Mutating a minibinder against a Bacillus DUF2513 domain-containing protein

Target, the DUF2513 domain-containing protein: MELKPEIVRDILLTIEATKPRNKILKLSDLHRFAVSKQYILDDVLYTVEKLVEAEFIKADLDKIEVGQMTYNGHMFLETIKDRNVWEKTKAVVSKVEGVSLSILTDVASSILKSYLIKE

Starting binder and first reference: GAEEIYKELLAVMKYFLEESDSAFRVRFMAEFAPEYLEEQGLEMTPEIAEVVKQLKEKAAALKAEEEQ

In silico complex, binder last:
């Protein structure tokens, strides 16, 4: 099972956009997300697990309750919201087998830094 | 139709039963299947009920391993 970067970004964007603010996402919300984005459900669930392990989001996985982004999750999302950073990040990590969130985060941060230094 | 829904749901459930090593993802599927059928206005078949039982047993075993 491999992490899919686009699913990572879409989950974080969805949590950020969820109304009311700080709504807990449950079983039906996760399924609806997968259907609406045409993602494989198991990929979505795997990505949620990895985001919790990395402490980018808070969840009670025993109750199937996905809560808020952490500070680190917000900072990561702000880095990859920039389309240039994101497209370059995906291009770089597409050359790597078995992308982790650590690799994804490190690559995104490096690309943002390179734009700031050169520009 | 109903027959296609049952067939597709069963295939996905068996994938989780056979391929998943995550207590969370296996338990998700065990809880999802009854809720999905209810939303479709469909009743639980004996075959799907058996796989739900197997998913719950697998999730419990996986959770016990994670806590050791």
């Amino acid at each position: 099972m491999e992490l899919k970067p686009e699913i990572v970004r879409d989950i974080l964007l969805t949590i950020e956009a969820t109304k009311p603010r700080n709504k807990i996402l449950k079983l039906s919300d996760l399924h609806r997300f997968a259907v609406s984005k045409q993602y494989i459900l198991d990929d979505v669930l795997y990505t949620v697990e990895k985001l919790v392990e990395a402490e980018f989001i808070k969840a009670d996985l025993d109750k199937i309750e996905v809560g808020q982004m952490t500070y680190n999750g917000h900072m990561f999302l702000e880095t990859i919201k920039d389309r240039n950073v994101w497209e370059k990040t995906k291009a770089v990590v597409s050359k790597v087998e078995g992308v982790s969130l650590s690799i994804l985060t490190d690559v995104a941060s490096s690309i943002l830094k390179s734009y700031l230094i050169k520009e | 139709g109903a027959e296609e829904i049952y067939k597709e749901l069963l295939a996905v459930m068996k994938y989780f039963l056979e391929e998943s090593d995550s207590a969370f993802r296996v338990r998700f599927m065990a809880e999802f299947a009854p809720e999905y059928l209810e939303e479709q206005g469909l009743e639980m078949t004996p075959e799907i009920a058996e796989v739900v039982k197997q998913l719950k047993e697998k999730a419990a075993a996986l959770k016990a391993e994670e806590e050791q």

All structures and binding effects described here are computed predictions, not measurements.

1. Can Glu65Ala be regarded as beneficial for engaging the target? Result: No, it is predicted to be inconsequential, and the reference stays. Neither side chain makes lasting target contact from this spot in the binder's third helix. A new hydrogen bond from binder Arg27 to the backbone of target Asp62 brings no evident benefit.

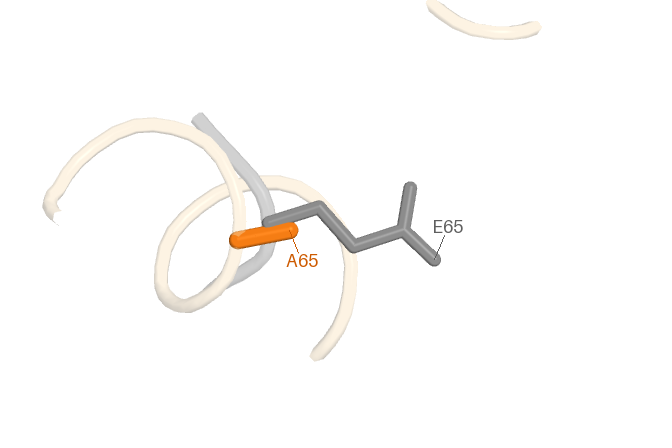
Glu65Ala, with the old side chain gray and the new one orange; target residues, blue in other close-ups, are too distant to be drawn. The close-ups each come from a single predicted structure, whose polar contacts are dashed; the description keeps to bonds found in a majority of the models.

2. What would you predict Val12Glu does to complex formation? Result: Complex formation is predicted to be favoured, and this variant becomes the reference. Valine, in the binder's first helix, has no consistent target contact, while the longer glutamate just reaches target Leu41. So faint a contact does not explain the gain.

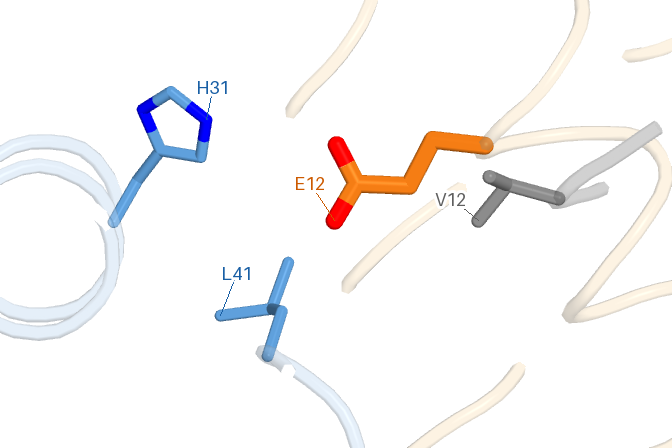
Val12Glu beside target His31 and Leu41.

3. Is binding enhanced by Phe24Met? Result: No, predicted binding is diminished, and the reference stands. The phenylalanine, in the binder's second helix, rests against target Leu45, Glu49, Leu61 and Ile64; methionine keeps only Glu49. Binder Tyr15 and Ser22 also lose their hydrogen bonds to the target, although binder Glu12 gains one to target His31. A broad ring probably fills this largely hydrophobic patch better than a flexible chain.

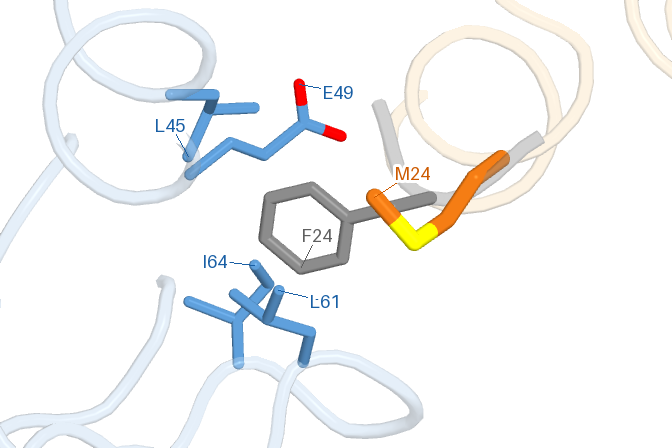
Phe24Met among target Leu45, Glu49, Leu61 and Ile64.

4. Can Phe16Leu/Phe24Leu be considered beneficial for target engagement? Result: No, it is predicted to be highly detrimental and is dropped. In the reference, binder Phe16 lies against target Leu41, Asp42 and Leu45 from the first helix, sharing Leu45 with binder Phe24. The variant cannot be placed reliably on the target. Leucines may cover too little surface, but neither mutation can be blamed alone.

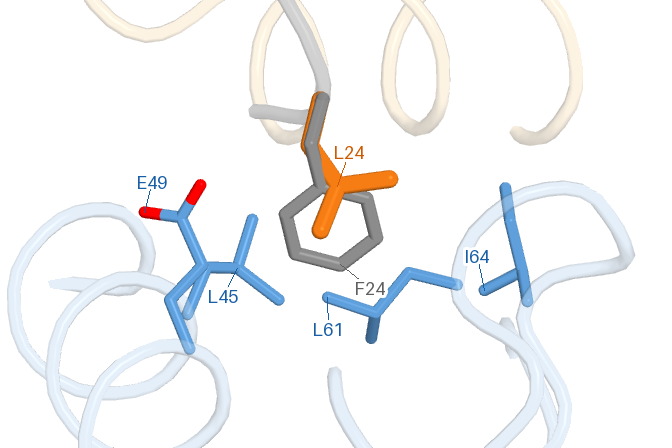
Phe24Leu, overlaid on the reference pose, with target Leu45, Glu49, Leu61 and Ile64.

5. How would you expect Arg25Trp/Tyr36Ser to affect complex formation? Result: It is predicted to be strongly disfavoured, so the reference is unchanged. In the binder's second helix, Arg25 forms salt bridges with target Asp42 and Glu49 and leans on Leu45 and Tyr46, while binder Tyr36 grazes target His31. No dependable arrangement emerges for the variant. Tryptophan may be too bulky, though the serine could also contribute.

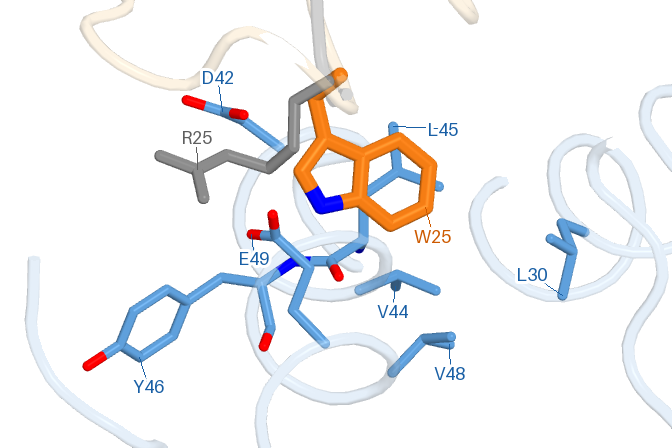
Arg25Trp, overlaid on the reference pose, with target residues including Asp42, Leu45, Tyr46 and Glu49.

6. Does Arg25Ala enhance binding to the target? Result: Yes, modelled binding is enhanced, and the mutation joins Val12Glu in the reference. Alanine gives up the salt bridges to target Asp42 and Glu49 and touches only Leu45. Those bridges may not repay the cost of immobilising arginine and stripping away its water, whereas alanine is compact and suits a helix.

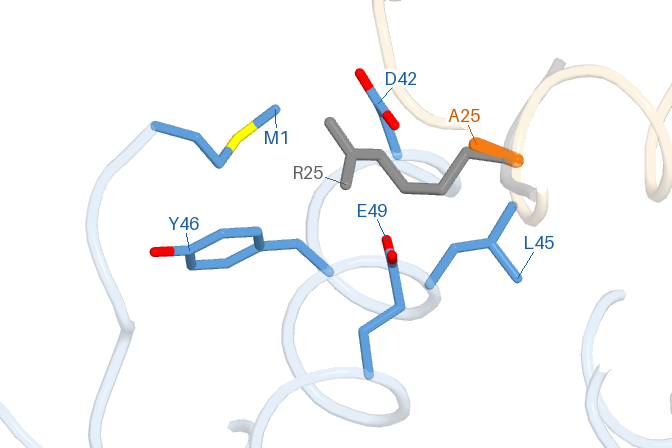
Arg25Ala with target Met1, Asp42, Leu45, Tyr46 and Glu49.

7. Is Phe32Ala beneficial for engaging the target? Result: No, it is predicted to be very harmful and is not kept. The ring, in the binder's second helix, sits against target Leu27 and His31. With alanine the binder's placement becomes uncertain, suggesting that a methyl group is too small to cover this patch.

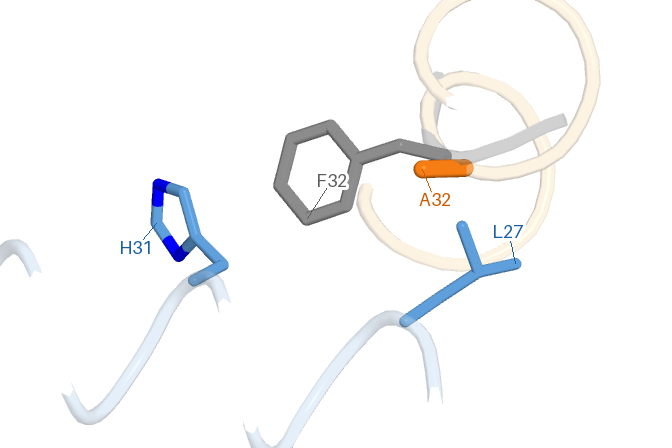
Phe32Ala, overlaid on the reference pose, with target Leu27 and His31.

8. What is your prediction for complex formation with Phe28Met? Result: It is computed to be heavily disfavoured, and the reference holds. From the middle of the binder's second helix, Phe28 nestles among target Leu27, Leu30, Leu41, Leu45 and Ile64. Methionine yields no trustworthy complex, so hydrophobicity alone seems insufficient; the ring's size and rigidity probably matter.

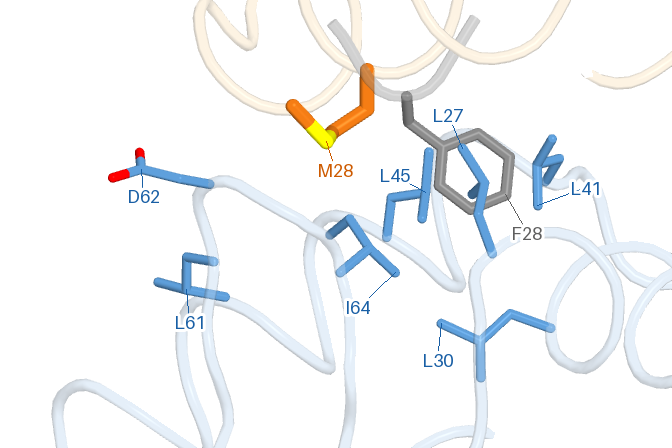
Phe28Met amid target residues including Leu27, Leu30, Leu41, Leu45 and Ile64.

9. Is binding enhanced in the Phe16Tyr/Phe28Tyr variant? Result: No, predicted binding is greatly diminished, and both phenylalanines stay. The original rings share target Leu41 and Leu45, whereas the tyrosines' contacts cannot be assigned with confidence. Burying a hydroxyl among leucines is a plausible cost, but either position could be responsible.

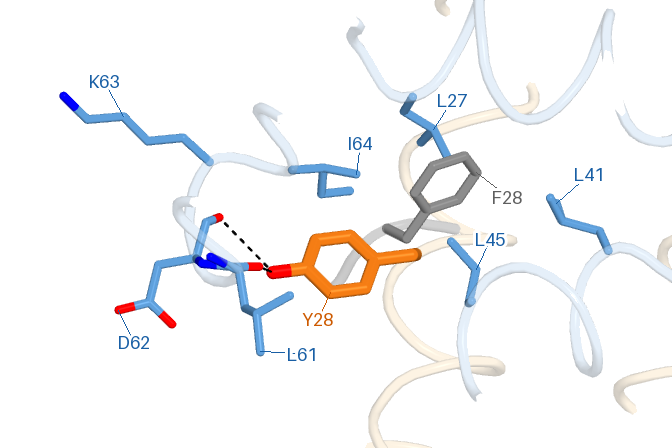
Phe28Tyr with target residues including Leu27, Leu41, Leu45 and Ile64.

10. Can Phe24Tyr/Ala25Met be regarded as helpful for target engagement? Result: No, it is predicted to be severely detrimental and is set aside. In the reference, binder Phe24 meets target Leu45, Val48, Glu49, Leu61 and Ile64, with binder Ala25 also on Leu45. The variant has no well-defined placement. An added hydroxyl, a longer neighbour or both may crowd this region.

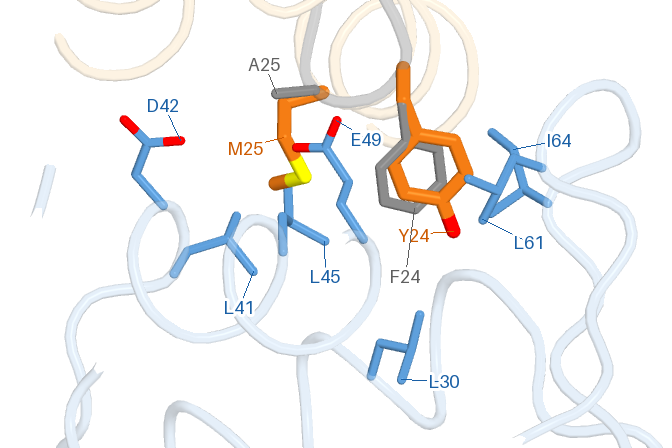
Phe24Tyr/Ala25Met, overlaid on the reference pose, with target residues including Asp42, Leu45, Glu49 and Leu61.

11. What would Phe24Met/Phe32Ser do to complex formation? Result: It is predicted to be strongly disfavoured, and neither mutation is retained. The binder loses the rings facing the target's Leu45 and Leu27 regions, and its position becomes unclear. Both losses may contribute, since Phe24Met and shortening position 32 to alanine are each unfavourable alone.

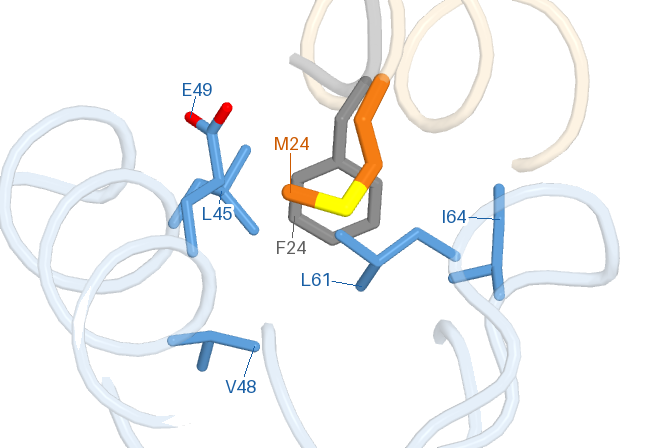
Phe24Met, overlaid on the reference pose, with target Leu45, Val48, Glu49, Leu61 and Ile64.

12. Does Phe24Met alone enhance binding now that the binder carries Ala25? Result: No, expected binding is sharply diminished, and the reference remains. The ring's contacts around target Leu45 and Leu61 give way to an interface that cannot be modelled reliably. The penalty exceeds that in variant 3, perhaps because the binder depends more on this ring without its Arg25.

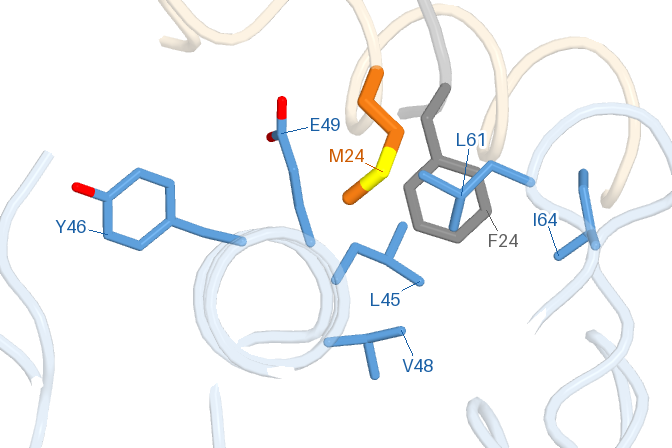
Phe24Met with target Leu45, Tyr46, Val48, Glu49, Leu61 and Ile64.

13. Can Glu12Leu/Glu35Asp be counted as beneficial for engagement? Result: No, it is predicted to be highly detrimental and is discarded. Leucine at binder position 12 only brushes target Leu41, as glutamate does. In the second helix, the shorter aspartate loosens the contact of binder Glu35 with target Leu27. These small shifts do not account for so large a loss.

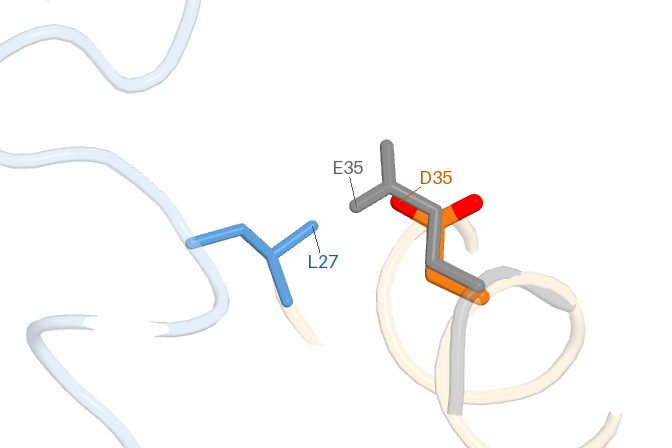
Glu35Asp beside target Leu27.

14. How do you expect complex formation to respond to Tyr15Phe/Glu35Ala? Result: It is predicted to be much less favoured, leaving the reference in place. Without its hydroxyl, binder residue 15 in the first helix loses its hydrogen bond and most of its contact with target Asp42. Binder Ala35 no longer holds target Leu27, and binder Phe16 slips off target Leu45. Either mutation could drive the decline.

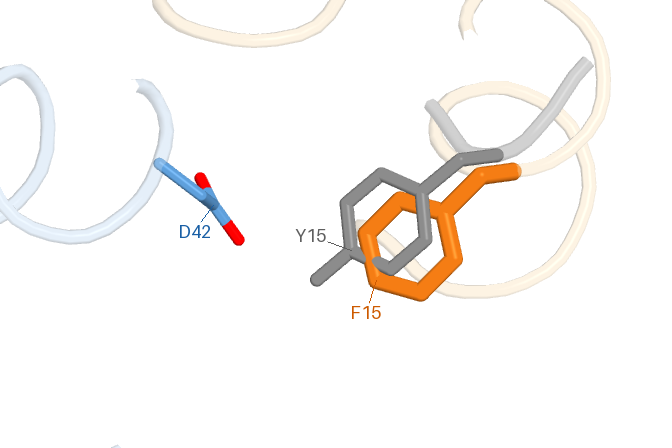
Tyr15Phe beside target Asp42.

15. Is binding enhanced by Gly1Ser/Phe32Leu? Result: Yes, predicted binding is enhanced, and both mutations enter the reference. Binder residue 1 makes no lasting target contact in either form, while Leu32 preserves the ring's contacts with target Leu27 and His31. Binder Tyr36 now settles against target His31, and binder Glu31 leaves target Ile64. Leucine apparently supplies bulk that alanine lacks, though the gain cannot be assigned to either mutation alone.

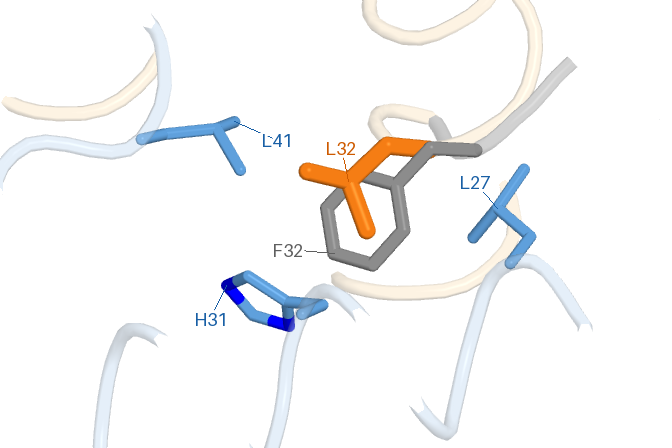
Phe32Leu with target Leu27, His31 and Leu41.

16. Can Phe16Ile be regarded as beneficial for engaging the target? Result: No, it is predicted to be very detrimental and is not adopted. Phenylalanine spans target Leu41, Asp42 and Leu45, but isoleucine reaches only Leu41. Binder Glu12 gains firmer contact with that leucine, yet binder Tyr15 loses its hydrogen bond and packing with target Asp42. The shorter, branched side chain seems unable to support this part of the interface.

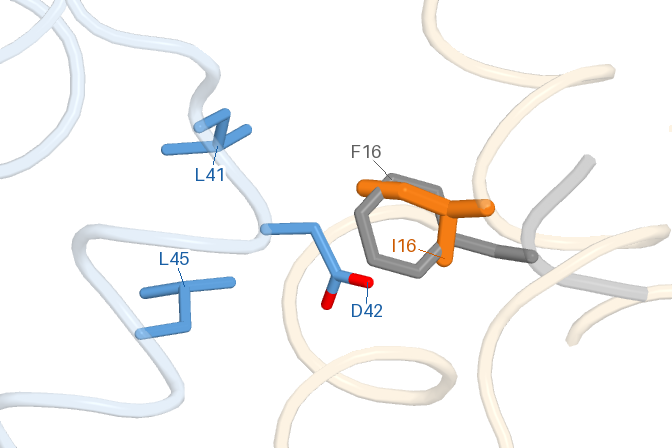
Phe16Ile with target Leu41, Asp42 and Leu45.

The best design overall is variant 15, which carries Gly1Ser/Val12Glu/Arg25Ala/Phe32Leu. Its interface is modelled with confidence, and it is predicted to bind far better than the starting binder.

Final sequence: SAEEIYKELLAEMKYFLEESDSAFAVRFMAELAPEYLEEQGLEMTPEIAEVVKQLKEKAAALKAEEEQ

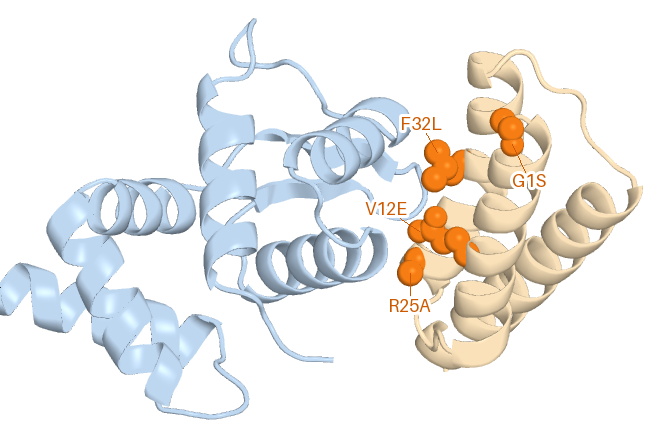
The final complex, with the target pale blue, the binder pale orange and side chains that differ from the start as orange spheres.

What does this target want from a binder? The predictions favour phenylalanines at binder positions 16, 24 and 28, covering the hydrophobic surface around target Leu41, Leu45 and Ile64. Isoleucine at 16 and methionine at 24 or 28 each fare worse alone, as do the paired mutations that put leucine or tyrosine in place of these rings. Binder position 32 appears to need a sizeable hydrophobic side chain against target Leu27 and His31, with leucine or phenylalanine serving and alanine falling short. At binder position 25, alanine is favoured over arginine despite the lost salt bridges, and bulkier replacements appear only in unfavourable pairs.

Around this core, the predictions favour glutamate over valine at binder position 12. They also support keeping binder Tyr15, hydrogen-bonded to target Asp42, and binder Glu35, although that evidence comes from paired mutations. The final model adds polar links from binder Ser22 to target Glu49 and from binder Arg27 and Lys63 to target Asp62, none tested by mutation. Above all, the predictions argue against shrinking the central rings or making them more polar.